Interviewer: A lysine on a loop of D-lactate dehydratase from Protostomia reaches toward acidic side chains on an 88-residue minibinder.

The target is: MASKRALMILAEGAEEMETTITADVLRRGGVILAGLTGKTAVNCARKTKITPDVALDDVKNTIYDAVILPGGQPGSNNLASSAEVGNVLRSHYEKGSIVAAICAAPIALKSHRIAPKSLITSHPCVKDELIAAGYKYSEDDVAVCDKIVTSRGPGTAFKFALKLVECLVGLEKVKEIVPPMMLKC

The starting binder is: GPRRRNTGMEMEFLGWKVVVVRLDPETGAFTNVFEEKLPTRRAAVRAGLAYLDAHDMADDDDVDIIHYEPKASVAKSYTVAEFRRLRR

The two are predicted to dock like this:
Amino acid sequence: MASKRALMILAEGAEEMETTITADVLRRGGVILAGLTGKTAVNCARKTKITPDVALDDVKNTIYDAVILPGGQPGSNNLASSAEVGNVLRSHYEKGSIVAAICAAPIALKSHRIAPKSLITSHPCVKDELIAAGYKYSEDDVAVCDKIVTSRGPGTAFKFALKLVECLVGLEKVKEIVPPMMLKC
Amino acid sequence: GPRRRNTGMEMEFLGWKVVVVRLDPETGAFTNVFEEKLPTRRAAVRAGLAYLDAHDMADDDDVDIIHYEPKASVAKSYTVAEFRRLRR
Repeated sequence: MASKRALMILAEGAEEMETTITADVLRRGGVILAGLTGKTAVNCARKTKITPDVALDDVKNTIYDAVILPGGQPGSNNLASSAEVGNVLRSHYEKGSIVAAICAAPIALKSHRIAPKSLITSHPCVKDELIAAGYKYSEDDVAVCDKIVTSRGPGTAFKFALKLVECLVGLEKVKEIVPPMMLKC
Repeated sequence: GPRRRNTGMEMEFLGWKVVVVRLDPETGAFTNVFEEKLPTRRAAVRAGLAYLDAHDMADDDDVDIIHYEPKASVAKSYTVAEFRRLRR
């Protein structure tokens, strides 16, 4: 089987734990990742600097098996306000790729009108905004609705990433990669 | 009876739910007009179809089938038109 490919769109103000945990776990699962910003380091919400693998401009016309949005309030606002991000999300959703968002990042689904009416979760701070926009809401750690995968915050980032590995590769791969990570949560 | 998730004071539900959702065309609001928790997917689908047989719903209204896993909700959304095709 061909390797699955995912695009992680990293904006200024992204949440470091959500970014790094998700990237790490997906790569353990054999998923190829790309970033959003250009060649300069992205300043994350807690001042960690992360250098993306590629610029969005270099990959925006490629369809990946998943597009993933880390949270962080400033990162989520930047993703929600970017028309280019919206175009990428829409093209992937229409092609049947997974569109995934964690923490506050689900507001980008609202702003770009992705999968309205879907069952989602989020950080509680954006719950009312998403419900008012017409999304159905779950308070579970992870919500999956067709091709939409959402989660709540840094404390659920492992569950979010493992669900993505399950959806993209399969449960057998999840069983393979969990023991070496010593996850006991 | 349905299982419940452990959320401290309450047991966690680990089963299936059907939700029939009406779109109000004037306001754009969604209203859950029917919900039922059931132990299997088959039972949830049958309950949804029974509701649609007894009530007037638009073809583009929604039916969700939700599976509750530990700390996770896994849903498939159908239009009413799509959901009726599951009868076969």

How do they meet?

Designer: That lysine, target K136, lies against the binder's sheet, while a binder strand pairs with the target's backbone along V142 and V144. Every structure and binding verdict here comes from prediction, not measurement. Each mutant is compared with the template, the best design so far.

Interviewer: Binder S77 makes a backbone hydrogen bond to target D146. Is S77Y an improvement or a regression?

Designer: A predicted regression. No reliable pose emerges, so poor accommodation of the ring is only a guess.

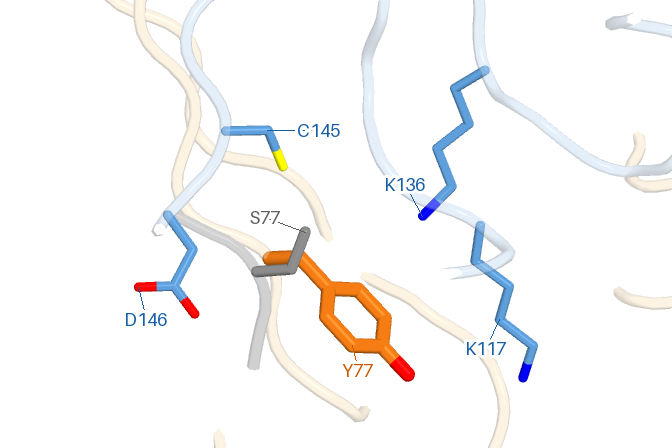
S77Y, with the old side chain gray, the new one orange, and target K117, K136, C145 and D146 blue. Only one of the repeated predictions is pictured each time, with dashes for its possible hydrogen bonds; the discussion ignores those that don't recur across predictions.

Interviewer: Binder A75 touches target L119 and C145 and pairs with the backbone of V144 and D146. Does A75I loosen the hold?

Designer: Yes, the predicted hold is much weaker, with no dependable pose. A branched side chain may crowd the paired strands.

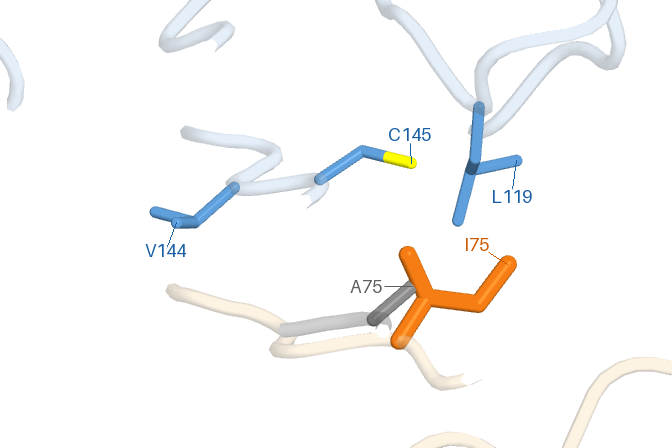
A75I beside target L119, V144 and C145.

Interviewer: Binder F30 rests against target K117 and G134, and binder E69 forms a salt bridge with target K163. Does F30H/E69I make the binder less effective?

Designer: Yes, far less effective in prediction, and its placement is uncertain. Neither replacement can be blamed separately.

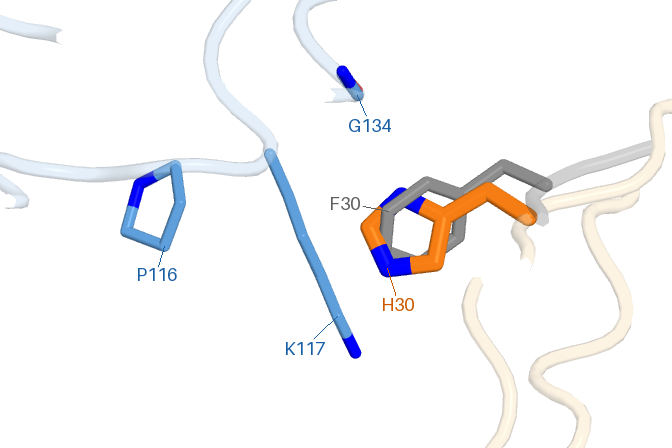
F30H beside target P116, K117 and G134.

Interviewer: Binder D64 lies against target K136 in a salt bridge. I only want mutants that improve binding. Does D64E qualify?

Designer: It doesn't; predicted binding falls sharply, leaving no trustworthy pose. The charge is unchanged, so the extra length is the likely problem.

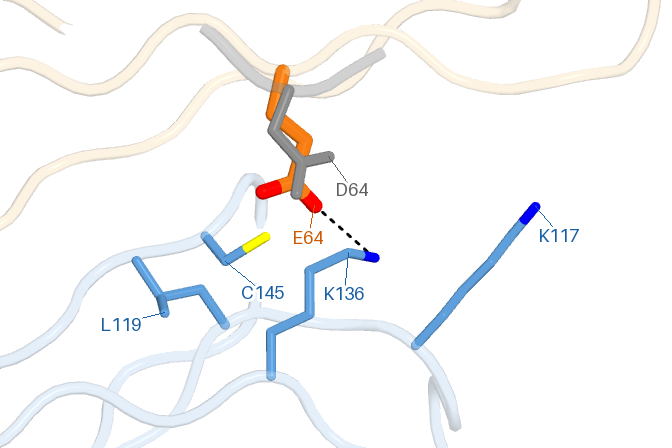
D64E among target K117, L119, K136 and C145.

Interviewer: Back to binder A75, next to target L119 and C145. Is A75L a step forward or back?

Designer: A long step back in predicted binding, again without a settled pose. Leucine and isoleucine branch differently yet both fare badly, which suggests limited room.

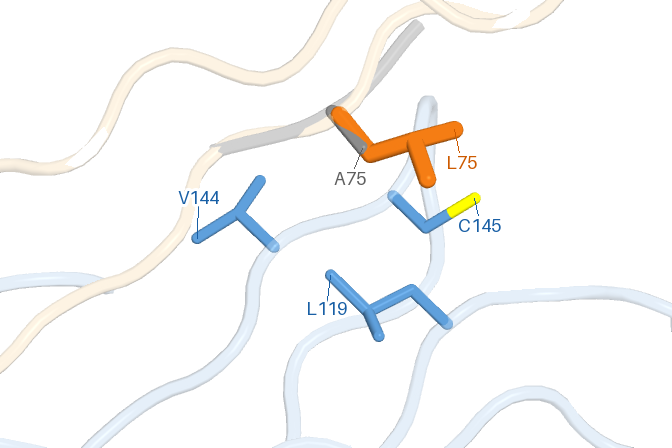
A75L beside target L119, V144 and C145.

Interviewer: Binder V74 touches target V144. Does V74F reduce the grip?

Designer: Yes, the computed grip is greatly reduced. No clear arrangement emerges, but the ring may be too bulky for the strands to pair.

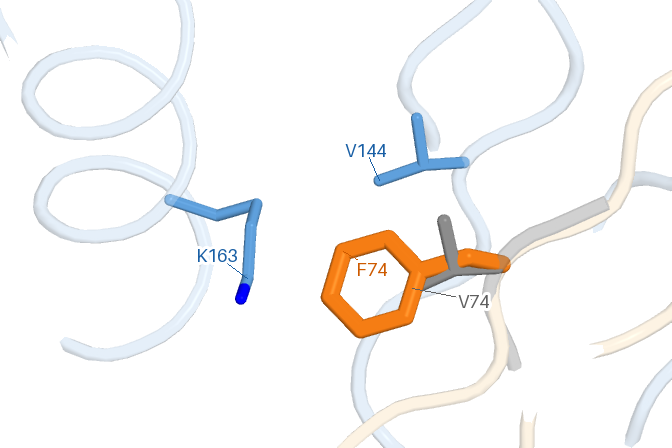
V74F beside target V144 and K163.

Interviewer: Binder K76 forms a salt bridge with target D146. Is K76L less effective?

Designer: Yes, it is predicted to bind less well. Its pose is uncertain, but leucine cannot form that bridge, which may explain the loss.

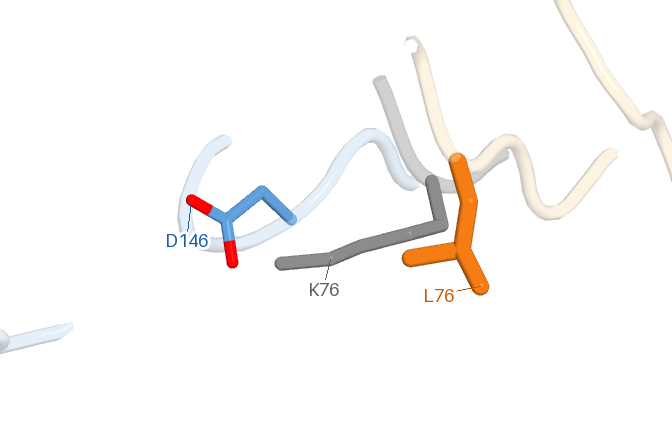
K76L beside target D146.

Interviewer: Binder D62 has salt bridges to target K117 and K136. Does D62E qualify as an improvement?

Designer: It qualifies; predicted binding rises greatly, and this becomes the template. E62 keeps only the K136 bridge. Binder Y68 now meets target D140, binder A72 meets target K163, and binder S77 hydrogen-bonds to target K136. Meanwhile binder F30 leaves target G134, and binder K71 leaves target D141. The longer acid perhaps lets the whole binder settle differently.

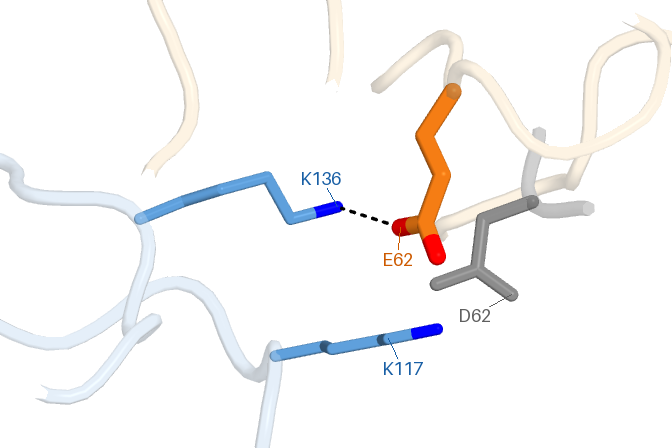
D62E beside target K117 and K136.

Interviewer: Binder M9, in a loop, has no consistent target contact. Is M9I better or worse?

Designer: Neither; it is predicted to perform on par. Isoleucine makes no lasting contact either, and the template stays.

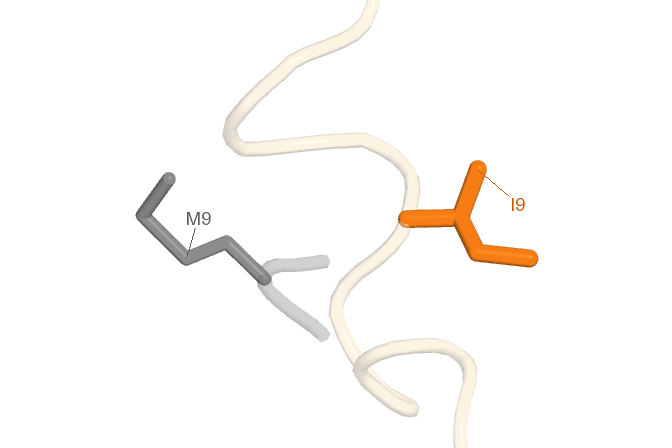
M9I, with the old binder laid onto the new pose and no target residue close enough to draw.

Interviewer: Binder V21, on the first strand, touches target K136. Does V21L weaken the hold?

Designer: Yes, the modelled hold is far weaker. Without a reliable pose, the contacts cannot explain why.

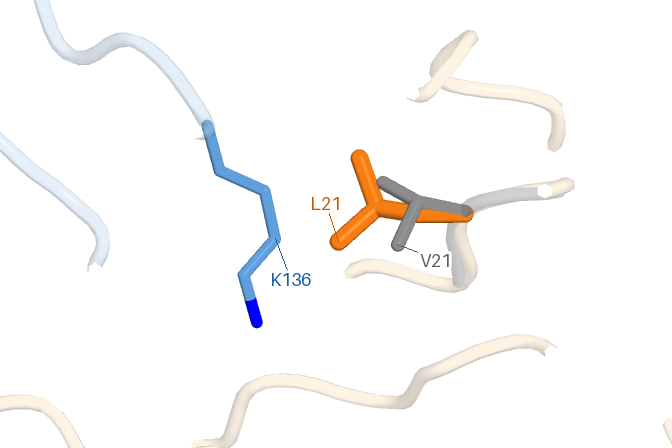
V21L laid onto the earlier design's pose, beside target K136.

Interviewer: Binder K71, in a loop, now rests against target K159. Does K71Y make the binder less effective?

Designer: No, more effective in prediction, and it joins the template. Tyrosine touches target K159, L162 and V174, while binder D64 gains contact with target L119. The ring probably covers this nonpolar helical patch better than a charged lysine.

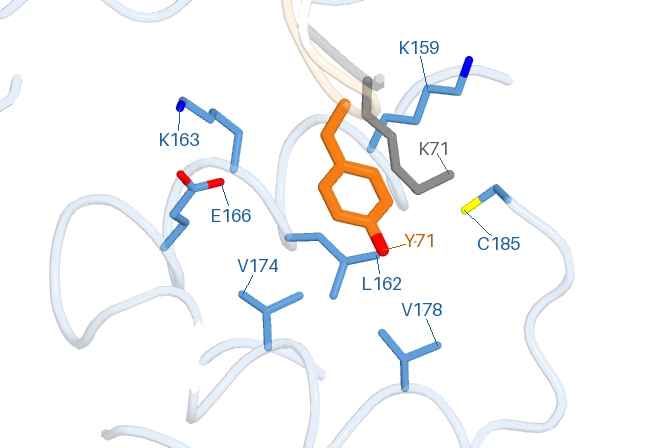
K71Y among target K159, L162, K163, E166 and V174.

Interviewer: Binder D64 now touches target L119 as well as bridging to K136. Does D64Y make the cut?

Designer: It doesn't; expected binding drops steeply. Tyrosine touches target K136 and hydrogen-bonds to it and to the K117 backbone, but the salt bridge goes, as does binder S77's bond to K136. Together with D64E, this suggests that both charge and short length matter.

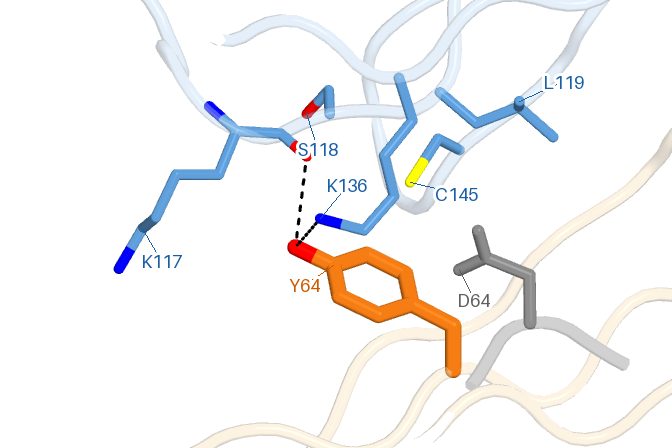
D64Y among target K117, S118, L119, K136 and C145.

Interviewer: Binder G28 grazes target G134, and binder E69 bridges to target K163 near the like-charged E166. Is G28N/E69A an improvement or a regression?

Designer: A predicted regression. Asparagine only brushes target A133 and G134, alanine has no stable contact, and binder D64 loses target L119. Both mutants lacking E69 fare worse, hinting that its bridge matters, though neither isolates it.

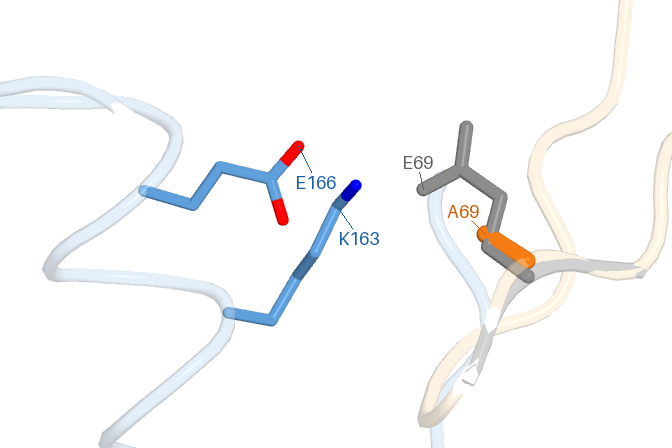
E69A beside target K163 and E166.

Interviewer: Binder Y71 covers target K159, L162 and V174. Does Y71M reduce the hold?

Designer: No, the predicted hold is about the same, and tyrosine stays. Methionine touches target L162, K163, E166 and V174, so nonpolar coverage seems more important than an aromatic ring.

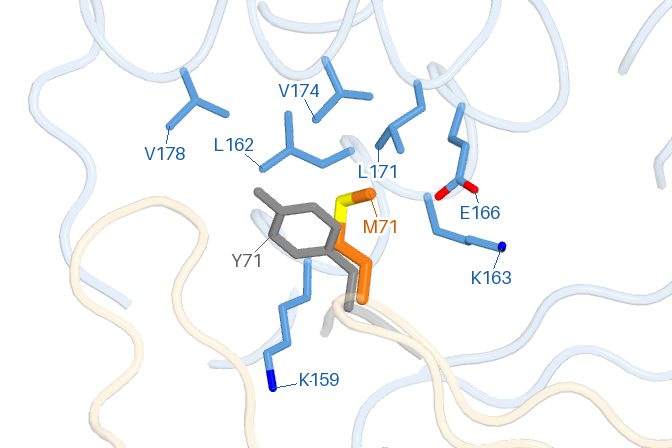
Y71M among target K159, L162, K163, E166 and V174.

Interviewer: Binder L14 sits in a loop with no regular target partner. Is L14I less effective?

Designer: No, about equally effective by computation, probably because isoleucine also stays out of the interface. The template keeps leucine.

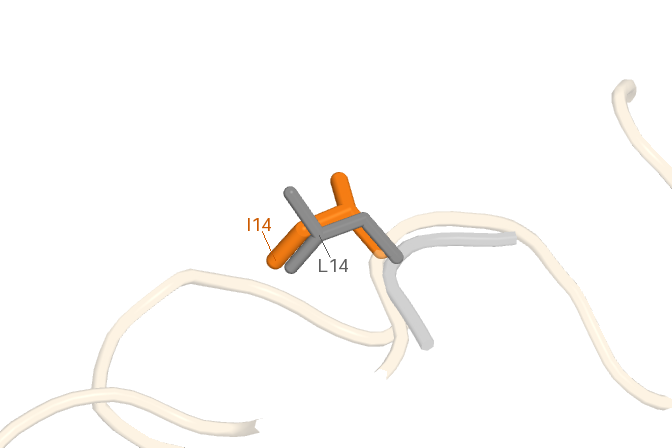
L14I, with no target residue close enough to draw.

Interviewer: In this template, binder S77 hydrogen-bonds to target K136. Does S77Y earn a place here?

Designer: It doesn't; predicted binding goes down. Tyrosine lies against target K136 and C145 without that bond, although binder E62 gains a bridge to target K117 and binder A75 touches target L119. Losses on both templates suggest that a small polar residue fits better.

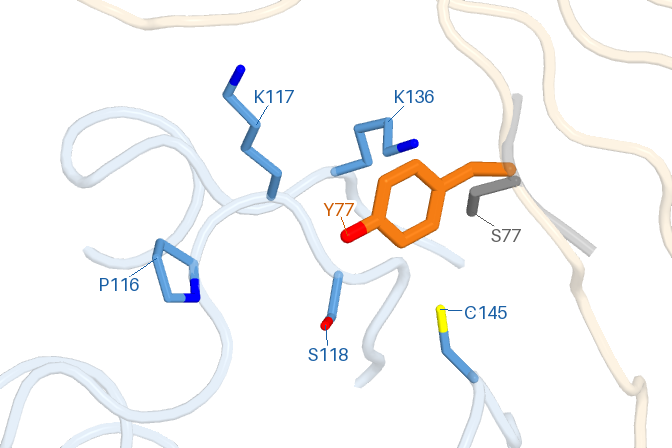
S77Y among target P116, K117, S118, K136 and C145.

Interviewer: Binder M9 still lacks a steady partner, and binder V21 touches target K136. Is M9I/V21W a gain or a loss?

Designer: A predicted gain, and both replacements enter the template. I9 remains unengaged, while W21 spreads across target L119, K136 and Y137. Since M9I alone is neutral on an earlier template, tryptophan is the likely cause. Given V21L, the benefit may come from the broad, flat ring and not simply from added size.

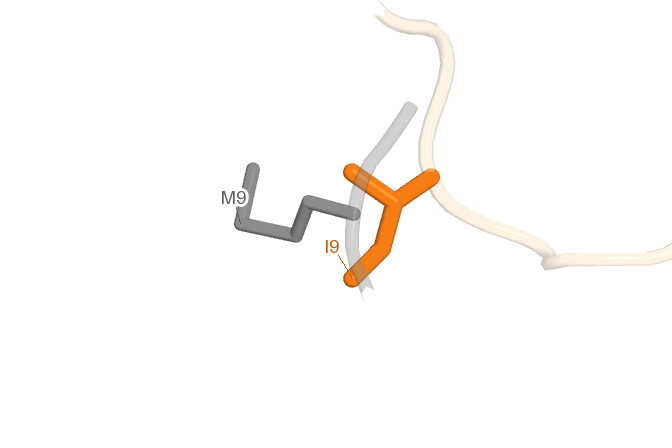
M9I, with no target residue close enough to draw.

Interviewer: Binder F30 lies against target K117 and K136, and binder A72 against target V142 and K163. Does F30L/A72G loosen the grip?

Designer: No, the modelled grip is essentially unaffected, so the template stands. Leucine keeps the same partners, glycine only skims its own, and binder E62 gains a bridge to target K117. Small gains and losses may cancel.

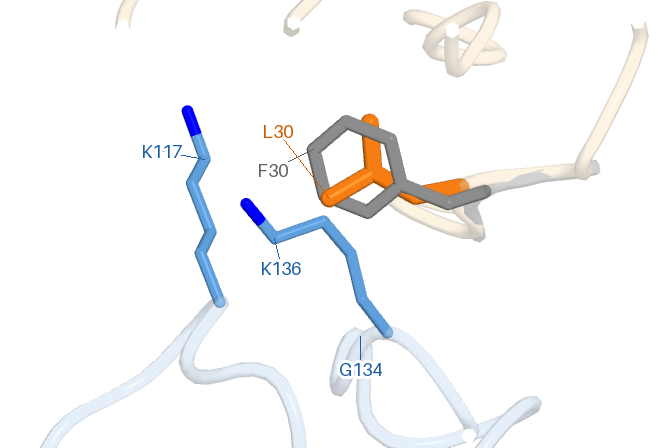
F30L beside target K117, G134 and K136.

Interviewer: Which design ranks highest overall?

Designer: The one carrying M9I/V21W/D62E/K71Y, which has a confidently modelled interface and is predicted to bind far better than the start.

Its sequence is: GPRRRNTGIEMEFLGWKVVVWRLDPETGAFTNVFEEKLPTRRAAVRAGLAYLDAHDMADDDEVDIIHYEPYASVAKSYTVAEFRRLRR

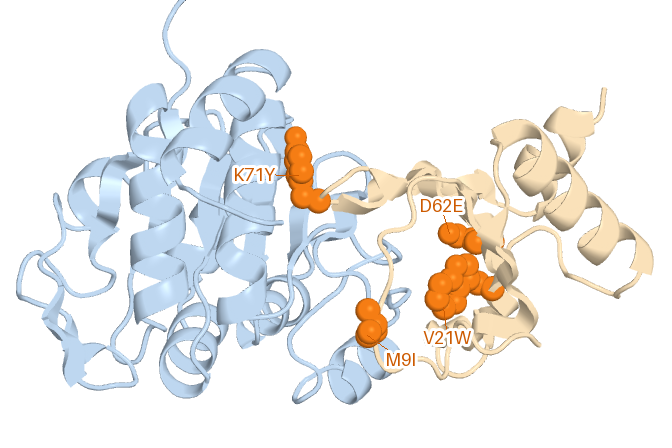
The whole final complex, with the target pale blue, the binder pale orange and side chains that differ from the start as orange spheres.

Interviewer: What does this target want from a binder?

Designer: The predictions favor a strand paired with target V142 and V144 through the backbone of binder S73 and A75. Around target K136, they favor a long acid at binder position 62, a short acid at 64, serine at 77 and probably tryptophan at 21. Over target L162 and V174, they favor a large, mostly nonpolar side chain at binder position 71, either tyrosine or methionine.

They disfavor extra bulk at binder positions 64, 74, 75 and 77, and leucine in place of V21 or K76. Keeping binder E69 opposite target K163 also looks prudent, though that evidence comes only from paired replacements.